Student: The target is a bacterial protein containing a histidine kinase dimerization/phospho-acceptor domain, and the site lies along its helices.

Target, possibly just one domain: SLGELTAGIAHEIQNPLNFVNNFSELNVELIEELKGIRKKVEGDRIQGIGNREQEEEILNDIRENSEKINHHGQRAASIVKGMLQHSRS

Starting antibody Fv: VH: EVQLQQSGVELVRAGSSVKMSCKASGYYFKFYLNNWVKQRPGQGLEWIGYNDPRKDKTAYNEKFKGKTTLTVDKSSSTAYMQLRSLTSEDSAVYFCARSVDGPYYSAMDYWGQGTTLTVSS VL: DIQMTQIPSSLSASLGDRVSISCRASQDIDKYLNWYQQKPDGTIKLLIYFTDDLESGVPSRFSGSGSGTDYSLTISNLEQEDIATYFCQQYEELPWTFGGGTKLEIK

Computed backbone of the complex, before any changes:
């Protein structure tokens, strides 16, 4: 019975964690892209003006990905809360 | 605001080629897949393929591989689809749609308005 | 290619009704399934990703369920704005494939 409950809950937790990992990985890559754009701007202040639109797009994407990370993190937390309630009964 | 603005209605002769566009704004174009989807009246939706500008990769549905060429211009945040050797079977609405290339979230979350192509004999 | 069979092809229901649309895959797609809504004007939007996760801004009266080869979309408390054609789509393997669509009308 505990083994069956644990396996079911493990599967349910795996999905939101996969989403968290997916969007976290994308955010790391977006941050590296942003650092690359900013490094070019520091090397040539005037030529960097056109990159501001790209920087704002990257920052917006990071924010949206982070909102999905938070959403799925909260789903995982809710599953864990359910596990703790079961174990106490 | 994420937008995908597609080029206008196309009326073309059978046997010719057409190239339609999908201009992206409001997101970092390089980091998303650009999908193309065909919809004939009464036929539902068919996935044609995508470009991955980050990895410089293009994937095609084999059904469309000889019919279509998918390209991107990163500097203008624009995706293109060329259809060649047009026949009446190519008359349809063509959508572009973005997606994230990830094993768990690979949904087409924003779509263009569609480009209607009519092929005349 | 993974074939997606969607039933019914059309559906007429009343405001306030609860309806379900079935989507069956020709092989196990491990919950890699999305649902899309196409309004009468032709515009398409994502409703649900990964079987049962609502996309941001989608009303909670939409829900998804399923596993393996059998999936469904449920719309509770139908509203006038729900007049549309609904498509399922698998993303377990390329090429991505769609169900044939379900045209929903409200009488």
């Amino acid at each position: 019975s505990l083994g069956e409950l644990t396996a079911g809950i493990a599967h349910e937790i795996q999905n939101p964690l996969n989403f968290v990992n997916n969007f976290s990985e994308l955010n790391v890559e977006l941050i590296e892209e942003l650092k690359g754009i900013r490094k070019k701007v520091e090397g040539d202040r005037i030529q960097g003006i056109g990159n501001r639109e790209q920087e704002e797009e990257i920052l917006n994407d990071i924010r949206e990905n982070s909102e999905k990370i938070n959403h799925h993190g909260q789903r995982a937390a809710s599953i864990v809360k359910g596990m703790l309630q079961h174990s106490r009964s | 605001e994420v937008q995908l603005q597609q080029s206008g209605v196309e009326l073309v002769r059978a046997g010719s080629s057409v190239k339609m566009s999908c201009k992206a704004s409001g997101y970092y174009f390089k980091f998303y897949l650009n999908n193309w989807v065909k919809q004939r009246p009464g036929q539902g939706l068919e996935w044609i393929g995508y470009n991955d500008p980050r990895k410089d990769k293009t994937a095609y549905n084999e059904k469309f591989k000889g019919k279509t060429t998918l390209t991107v211009d990163k500097s203008s945040s624009t995706a293109y689809m060329q259809l060649r050797s047009l026949t009446s079977e190519d008359s349809a609405v063509y959508f572009c749609a973005r997606s994230v290339d990830g094993p768990y979230y690979s949904a087409m979350d924003y779509w263009g308005q569609g480009t209607t192509l009519t092929v005349s004999s | 290619d993974i074939q997606m069979t969607q039933i019914p092809s059309s559906l007429s229901a009343s405001l306030g009704d609860r309806v379900s649309i079935s989507c069956r895959a020709s092989q196990d797609i491990d919950k890699y399934l999305n649902w899309y809504q196409q309004k009468p004007d032709g515009t398409i939007k994502l409703l649900i990703y990964f079987t049962d996760d609502l996309e941001s801004g989608v009303p909670s009266r939409f829900s998804g369920s399923g596993s393996g080869t059998d999936y469904s979309l449920t719309i509770s408390n139908l509203e006038q704005e729900d007049i549309a054609t609904y498509f399922c789509q698998q993303y377990e393997e390329l090429p991505w494939t769609f169900g044939g669509g379900t045209k929903l009308e409200i009488k």

Tutor: All structures and binding effects here are computed and await experimental confirmation. Binder residues are marked HC (heavy chain) or LC (light chain), numbered sequentially along each; unmarked residues are the target's. Each design modifies the template, our best so far, and is compared with it.

Student: We begin with HC Tyr28His, Phe31Lys and Gly102Tyr. HC Tyr28 packs against Leu30, Glu33, Gln54 and Ile58, hydrogen-bonding to Glu33 and, through backbone, Asp61. HC Phe31 covers Leu26, Glu29, Leu30 and Glu33; HC Gly102 grazes Asn22. Which way does predicted affinity shift?

Tutor: Sharply downward, with no reliable binding pose. Replacing both rings over the hydrophobic patch may be costly, though the substitutions cannot be separated.

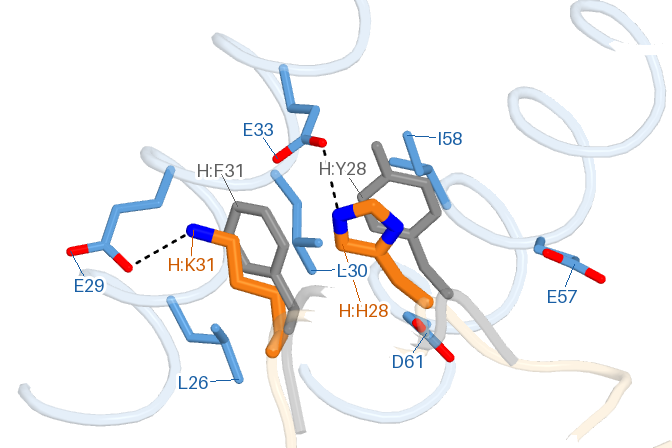
HC Tyr28His and Phe31Lys near Leu30, Glu33 and Ile58, with old side chains gray, new ones orange and target residues blue. Each close-up shows one of several predicted models, with close polar atoms joined by dashes; the discussion ignores those that don't recur across predictions.

Student: HC Tyr27Trp and Tyr28Thr replace a light touch on Glu57 and Asp61, and the ring against Leu30 and Ile58. Is this a better predicted binder?

Tutor: No, a poorer one. HC Trp27 remains peripheral. HC Thr28 keeps Leu30 and Ile58 and adds a hydrogen bond to Asp61, but loses Glu33 and Gln54, probably for lack of reach.

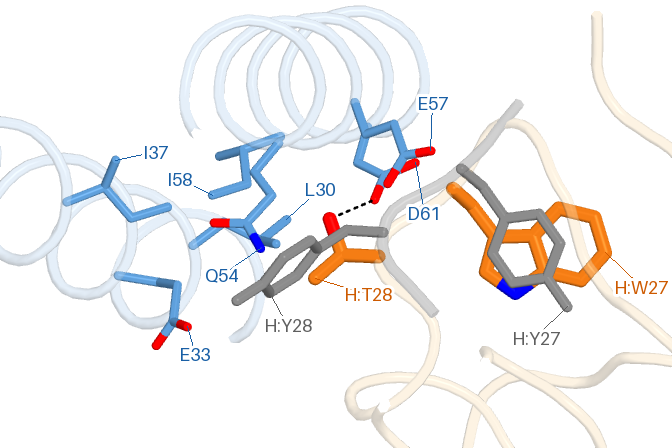
HC Tyr27Trp and Tyr28Thr beside Leu30, Glu33, Ile58 and Asp61.

Student: Next come HC Gly26Pro, HC Tyr27Arg and LC Phe50Leu. The HC pair skims Glu57 and Asp61; LC Phe50 rests on Asn15 and Phe19. Does the modelled binder become less sticky?

Tutor: Yes, much less, and its placement is uncertain. Proline might strain the loop, or leucine cover Phe19 less well.

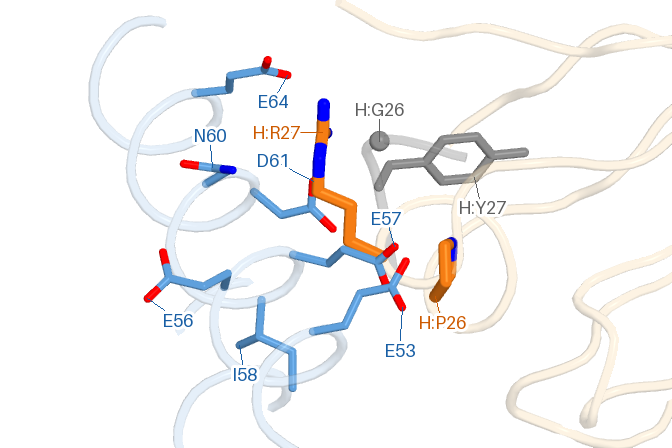
HC Gly26Pro and Tyr27Arg, overlaid on the template's pose, near Glu57 and Asp61.

Student: Take HC Tyr27Lys, Arg54Lys and Val100His. HC Tyr27 brushes Glu57 and Asp61, HC Arg54 forms a salt bridge with Glu29, and HC Val100 grazes Asn22 and Leu26. Is binding expected to be worse?

Tutor: Yes, far worse, without a dependable pose to explain it. Adding positive charge beside acidic residues is apparently not enough in this combination.

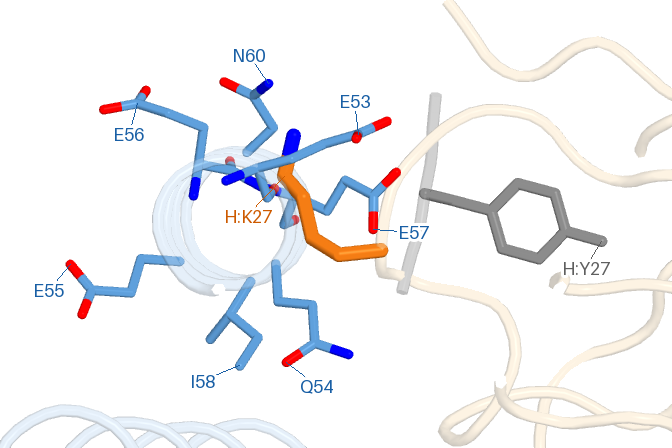
HC Tyr27Lys, superimposed on the template's pose, near Glu57 and Ile58.

Student: Consider HC Pro103Thr, at a faint Asn22 contact, and LC Tyr49Arg, replacing a framework ring that packs on Phe19 and His72 and hydrogen-bonds to the latter. Where does predicted affinity go?

Tutor: Downward. HC Thr103 makes no lasting contact, LC Arg49 sits near Lys68, and the salt bridge from LC Glu55 to Lys68 disappears. Repulsion between positive charges is a likely cause.

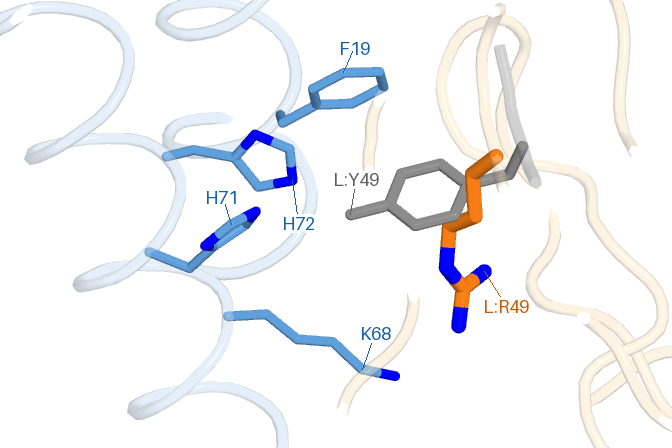
LC Tyr49Arg among Phe19, Lys68 and His72.

Student: Now HC Gly26Arg, HC Tyr104Trp and LC Tyr49Ser. The old residues respectively skim Glu57 and Asp61, pack on Asn18, and engage Phe19 and His72. Is this predicted to beat the template?

Tutor: No, they're on par, so the template stays. HC Arg26 remains marginal, HC Trp104 reaches Phe19 as well as Asn18, and LC Ser49 loses contact. HC Asp109 also nears the like-charged Glu64. Gains and losses may cancel.

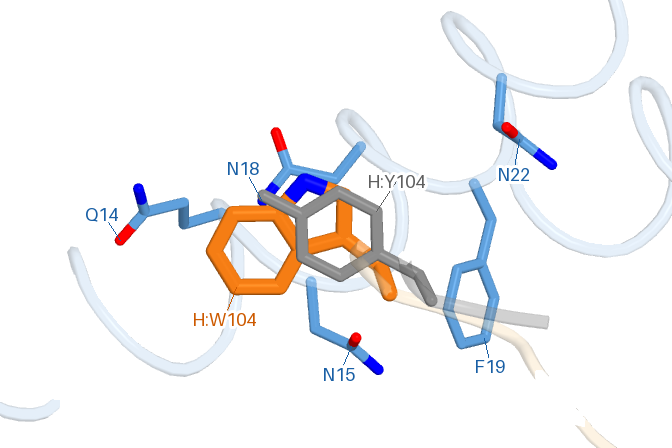
HC Tyr104Trp beside Asn18, Phe19 and Asn22.

Student: HC Phe31Met and Pro53Leu change the ring over Leu26, Glu29, Leu30 and Glu33, and a proline with no stable target contact. Is the modelled binder less sticky?

Tutor: No, stickier, and it becomes the template. HC Met31 keeps Glu29, Leu30 and Glu33, while HC Leu53 stays off the target. HC Tyr32 gains a hydrogen bond to Asp61, though HC Lys30 loses its Glu33 salt bridge. Flexible methionine may fit better, or leucine may help indirectly.

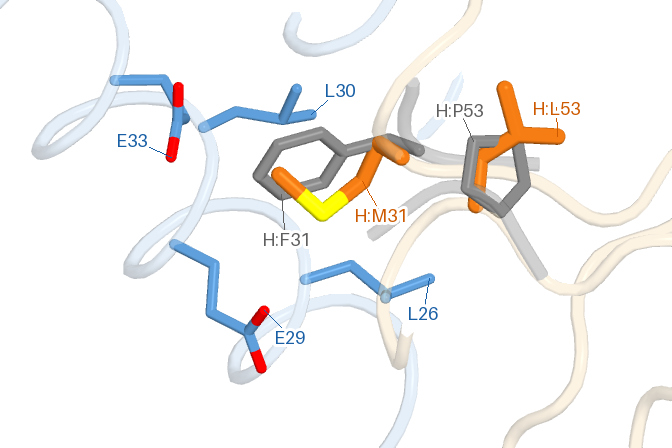
HC Phe31Met and Pro53Leu, with Leu26, Glu29, Leu30 and Glu33.

Student: What about HC Gly102Ala, barely at Asn22, with LC Tyr49Arg and Phe50Ala, replacing both LC rings on Phe19? Is binding expected to worsen?

Tutor: Yes. HC Ala102 packs on Asn22, but LC Ala50 keeps only Phe19, and LC Arg49 again approaches Lys68. Salt bridges from LC Glu55 to Lys68 and HC Arg98 to Glu64 vanish, perhaps outweighing new bonds from LC Asp52 to Arg75 and LC Asp53 to His71.

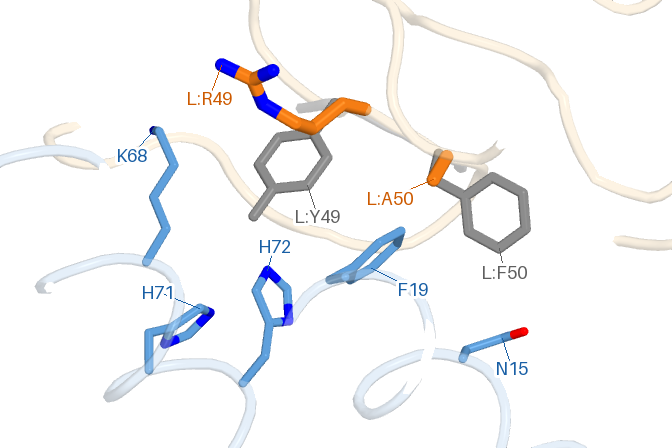
LC Tyr49Arg and Phe50Ala near Asn15, Phe19, Lys68 and His72.

Student: Another design combines HC Gly26Asn, HC Tyr110Asp and LC Tyr49Arg. The HC residues graze Glu57 and Asp61, and Glu64, respectively; LC Tyr49 holds Phe19 and His72. Which direction does predicted affinity take?

Tutor: Downward. HC Asn26 stays marginal and HC Asp110 makes no steady contact. LC Asp53 gains hydrogen bonds to His71 and His72, but LC Arg49 still neighbours Lys68, making that repulsion the recurring suspect.

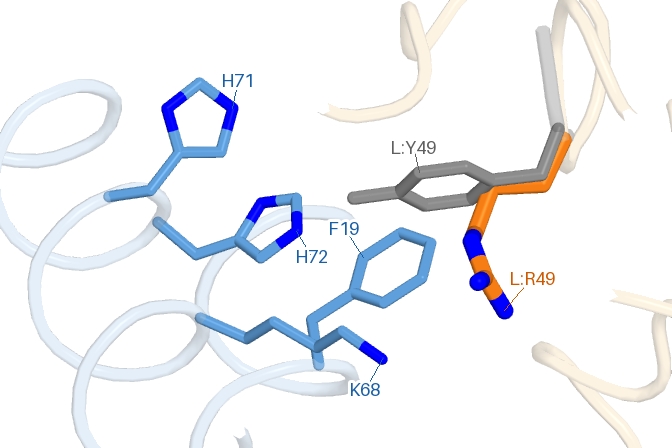
LC Tyr49Arg with Phe19, Lys68, His71 and His72.

Student: HC Tyr28Val and Arg54Gln replace the ring spanning Leu30, Glu33 and Ile58, now also Ile37, and the partner of Glu29. Is this a better predicted binder?

Tutor: No, a far poorer one, with no trustworthy pose. Valine lacks tyrosine's reach and hydroxyl, and glutamine lacks charge; either loss could matter.

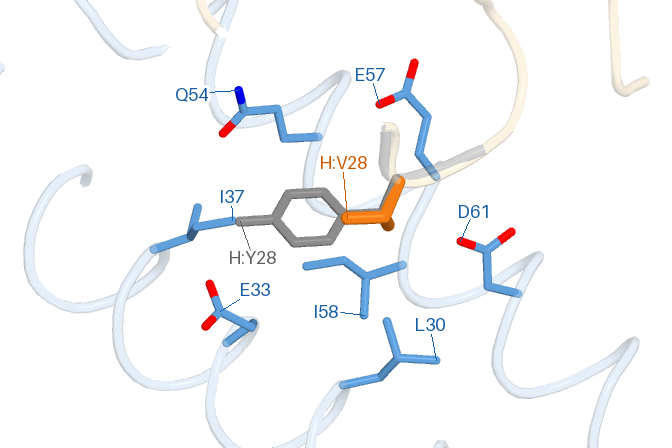
HC Tyr28Val, placed on the template's pose, near Leu30, Glu33, Ile37 and Ile58.

Student: With HC Met31Glu and Tyr104Pro, we change residues packed on Glu29, Leu30 and Glu33, and on Asn18 and Phe19. Does modelled stickiness fall?

Tutor: Yes. HC Pro104 keeps both contacts, HC Tyr32 reaches Leu26, and the HC Pro103 backbone bonds to Asn22. But HC Glu31, although still on Leu30, brings negative charge beside Glu29 and Glu33, which probably repel it.

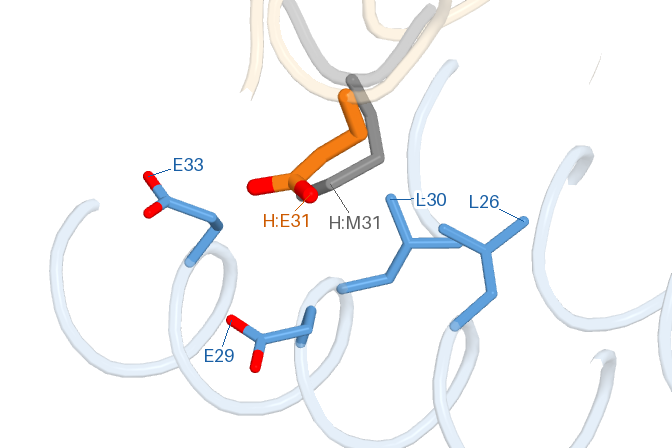
HC Met31Glu beside Glu29, Leu30 and Glu33.

Student: HC Pro103Glu and LC Tyr49Asn alter the light Asn22 contact and the ring on Phe19 and His72. Is binding expected to be worse?

Tutor: No, about equal, and the template stays. HC Glu103 grazes Asn22, LC Asn49 just brushes Phe19, and LC Asp53 bonds to His71. Together with the serine design, this suggests that losing the ring is tolerable and arginine's charge is the problem.

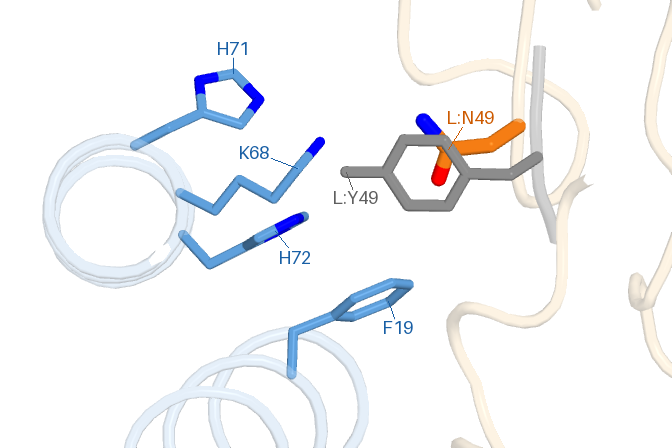
LC Tyr49Asn near Phe19, Lys68 and His72.

Student: Take HC Gly102Leu and LC Asp53Glu. The glycine hardly reaches Asn22; the aspartate pairs with Arg75. Which way does predicted affinity move?

Tutor: Upward, giving a new template. HC Leu102 packs on Asn22 and Phe23, and the HC Tyr104 backbone bonds to Asn22. LC Glu53 keeps Arg75 and adds Phe19 and His72. Both longer side chains plausibly fill space, although HC Tyr105 leaves Phe19 and LC Phe50 leaves Asn15.

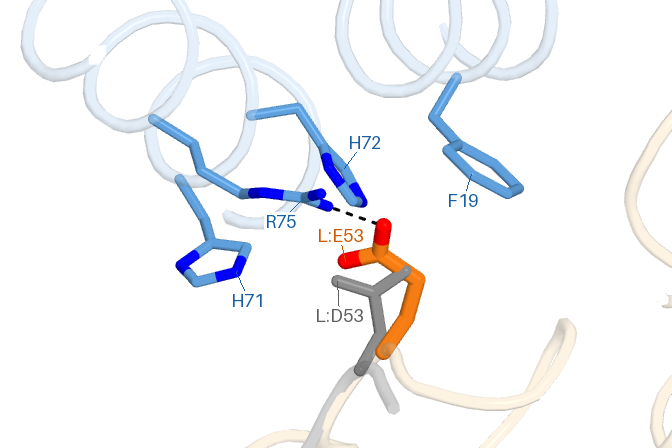
LC Asp53Glu among Phe19, His72 and Arg75.

Student: HC Leu33Val, HC Thr58Ile and LC Leu94Tyr all replace residues without steady target contact. Is the result a better predicted binder?

Tutor: No, it's on par, and none is kept. The replacements also stay off the target, which may explain it, though HC Arg54 gains packing on Leu26.

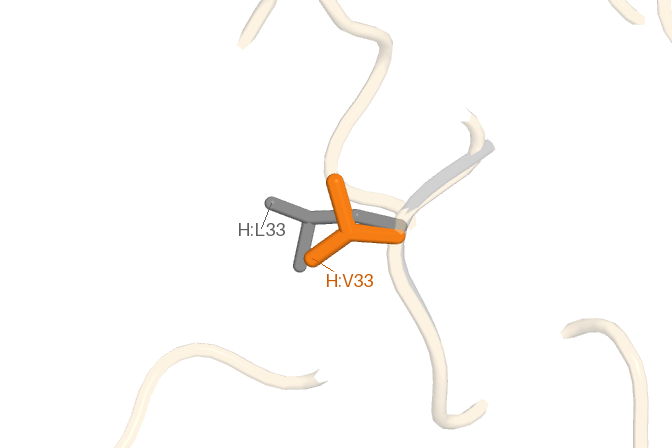
HC Leu33Val, with no target residue close enough to show.

Student: HC Lys30Pro, HC Leu33Val and LC Tyr32Phe likewise change residues with no lasting contact in the template. Is the modelled binder less sticky?

Tutor: No, stickier, and all three are carried forward. None contacts the target steadily, though HC Pro103 now packs on Asn22. The contacts explain little; proline may stiffen its loop favorably.

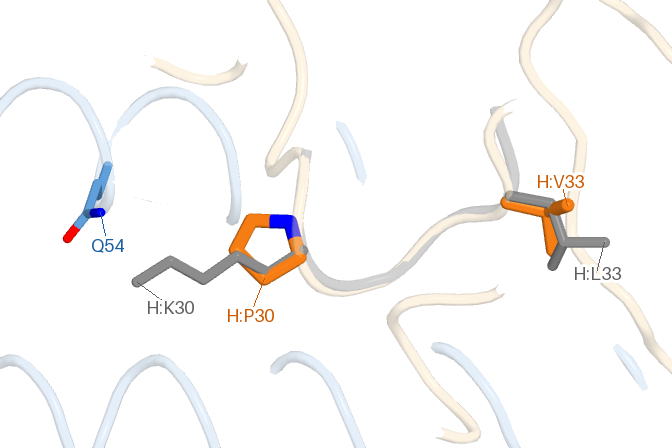
HC Lys30Pro and Leu33Val, with Gln54.

Student: Consider HC Met31Ile and Val100Ile. Both old residues now pack on Leu26, the methionine also on Glu29, Leu30 and Glu33. Is binding expected to be worse?

Tutor: Yes. HC Ile100 keeps Leu26, but HC Ile31 holds only the leucines. HC Arg54 packs on Leu26 and loses a salt bridge the template makes with Glu25. Branched isoleucine may lack the reach of methionine or phenylalanine.

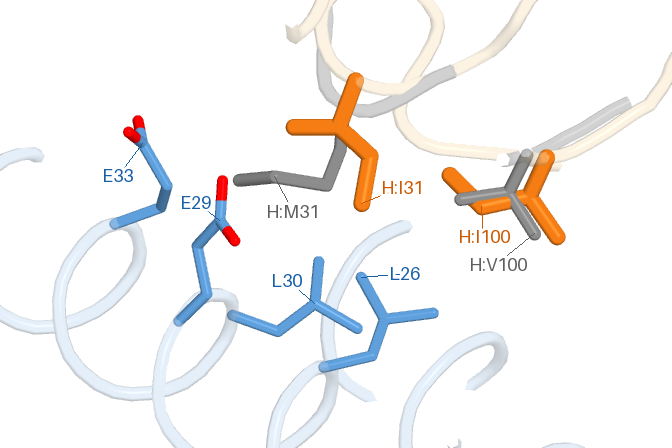
HC Met31Ile and Val100Ile near Leu26, Glu29, Leu30 and Glu33.

Student: HC Leu53Pro restores the starting residue, alongside LC Phe32His. Neither position steadily touches the target. Where does predicted affinity go?

Tutor: Downward. Both remain out of contact. LC Phe50 regains Asn15, but HC Arg54 loses Glu25, HC Arg98 loses Glu64, and HC Pro103 loses its Asn22 packing. An indirect effect on loop shape is plausible, from either substitution.

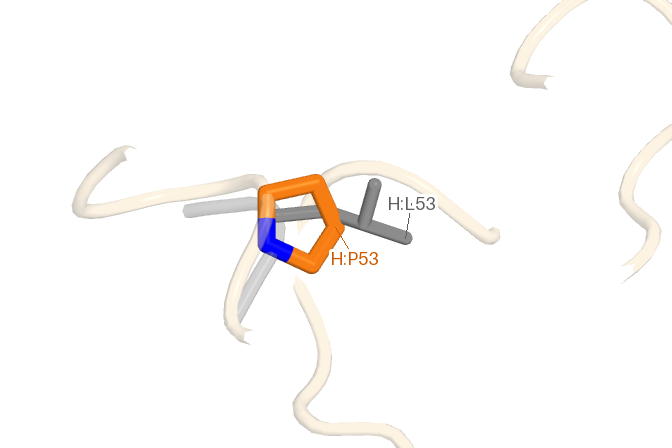
HC Leu53Pro, with no target residue near enough to draw.

Student: HC Tyr27His and Tyr105Ser replace one ring skimming Glu57 and Asp61 and another packed on Phe23. Is this predicted to beat the template?

Tutor: No, it's far poorer. HC His27 loses contact, and HC Ser105 hydrogen-bonds to Glu33, well along the helix, suggesting a shifted pose. HC Leu102 leaves Phe23, and the Glu25 and Glu64 salt bridges go. Uncovering Phe23 is probably costly.

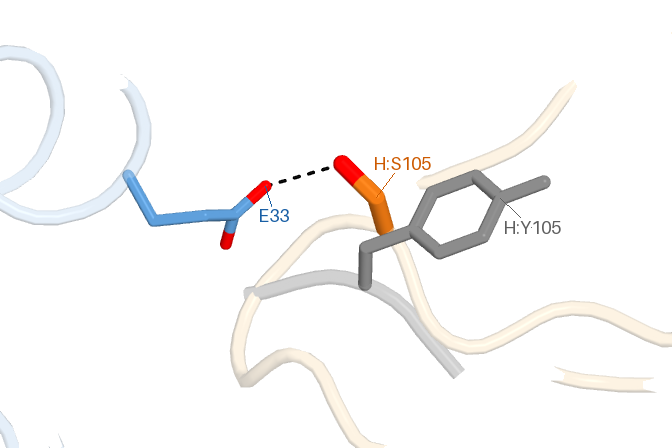
HC Tyr105Ser near Glu33, with the template overlaid on the new pose.

Student: Which design is best overall?

Tutor: The current template, carrying HC Lys30Pro, Phe31Met, Leu33Val, Pro53Leu and Gly102Leu, with LC Tyr32Phe and Asp53Glu. It has a confidently modelled interface and is predicted to bind far better than the starting antibody.

Final sequences: VH: EVQLQQSGVELVRAGSSVKMSCKASGYYFPMYVNNWVKQRPGQGLEWIGYNDLRKDKTAYNEKFKGKTTLTVDKSSSTAYMQLRSLTSEDSAVYFCARSVDLPYYSAMDYWGQGTTLTVSS VL: DIQMTQIPSSLSASLGDRVSISCRASQDIDKFLNWYQQKPDGTIKLLIYFTDELESGVPSRFSGSGSGTDYSLTISNLEQEDIATYFCQQYEELPWTFGGGTKLEIK

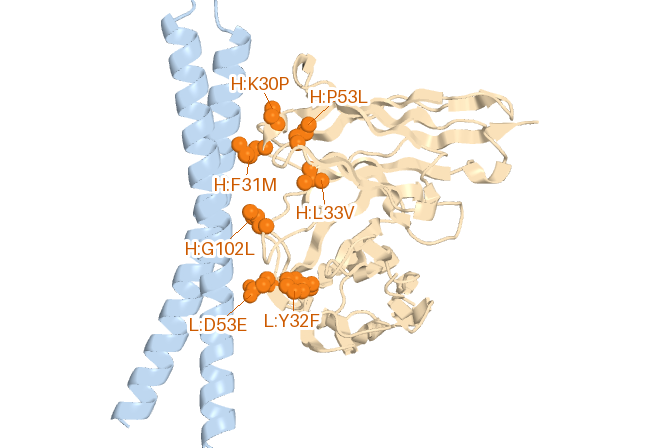
The final complex, target pale blue and binder pale orange, with side chains that differ from the start as orange spheres.

Student: What does this target want from a binder?

Tutor: The predictions favor covering its hydrophobic helical surface and pairing the charges around it. HC Tyr28 supplies a large ring for Leu30, Ile37 and Ile58, plus a hydrogen bond to Glu33. HC position 31 suits long, nonpolar methionine over Leu26 and Leu30. HC Leu102 and Tyr105 cover Phe23, while HC Tyr104 and LC Phe50 provide rings against Phe19.

Among polar contacts, they favor HC Arg54 facing Glu25 and Glu29, HC Arg98 facing Glu64, HC Tyr32 bonding to Asp61, and LC Glu53 and Glu55 facing Arg75 and Lys68, respectively. Residues off the interface, such as HC Pro30 and Leu53, may help shape the loops.

Since substitutions came in groups, individual roles remain inferences. The predictions argue against shrinking HC Tyr28 or Tyr105, putting a charge at HC position 31, or placing a positive side chain at LC position 49 beside Lys68.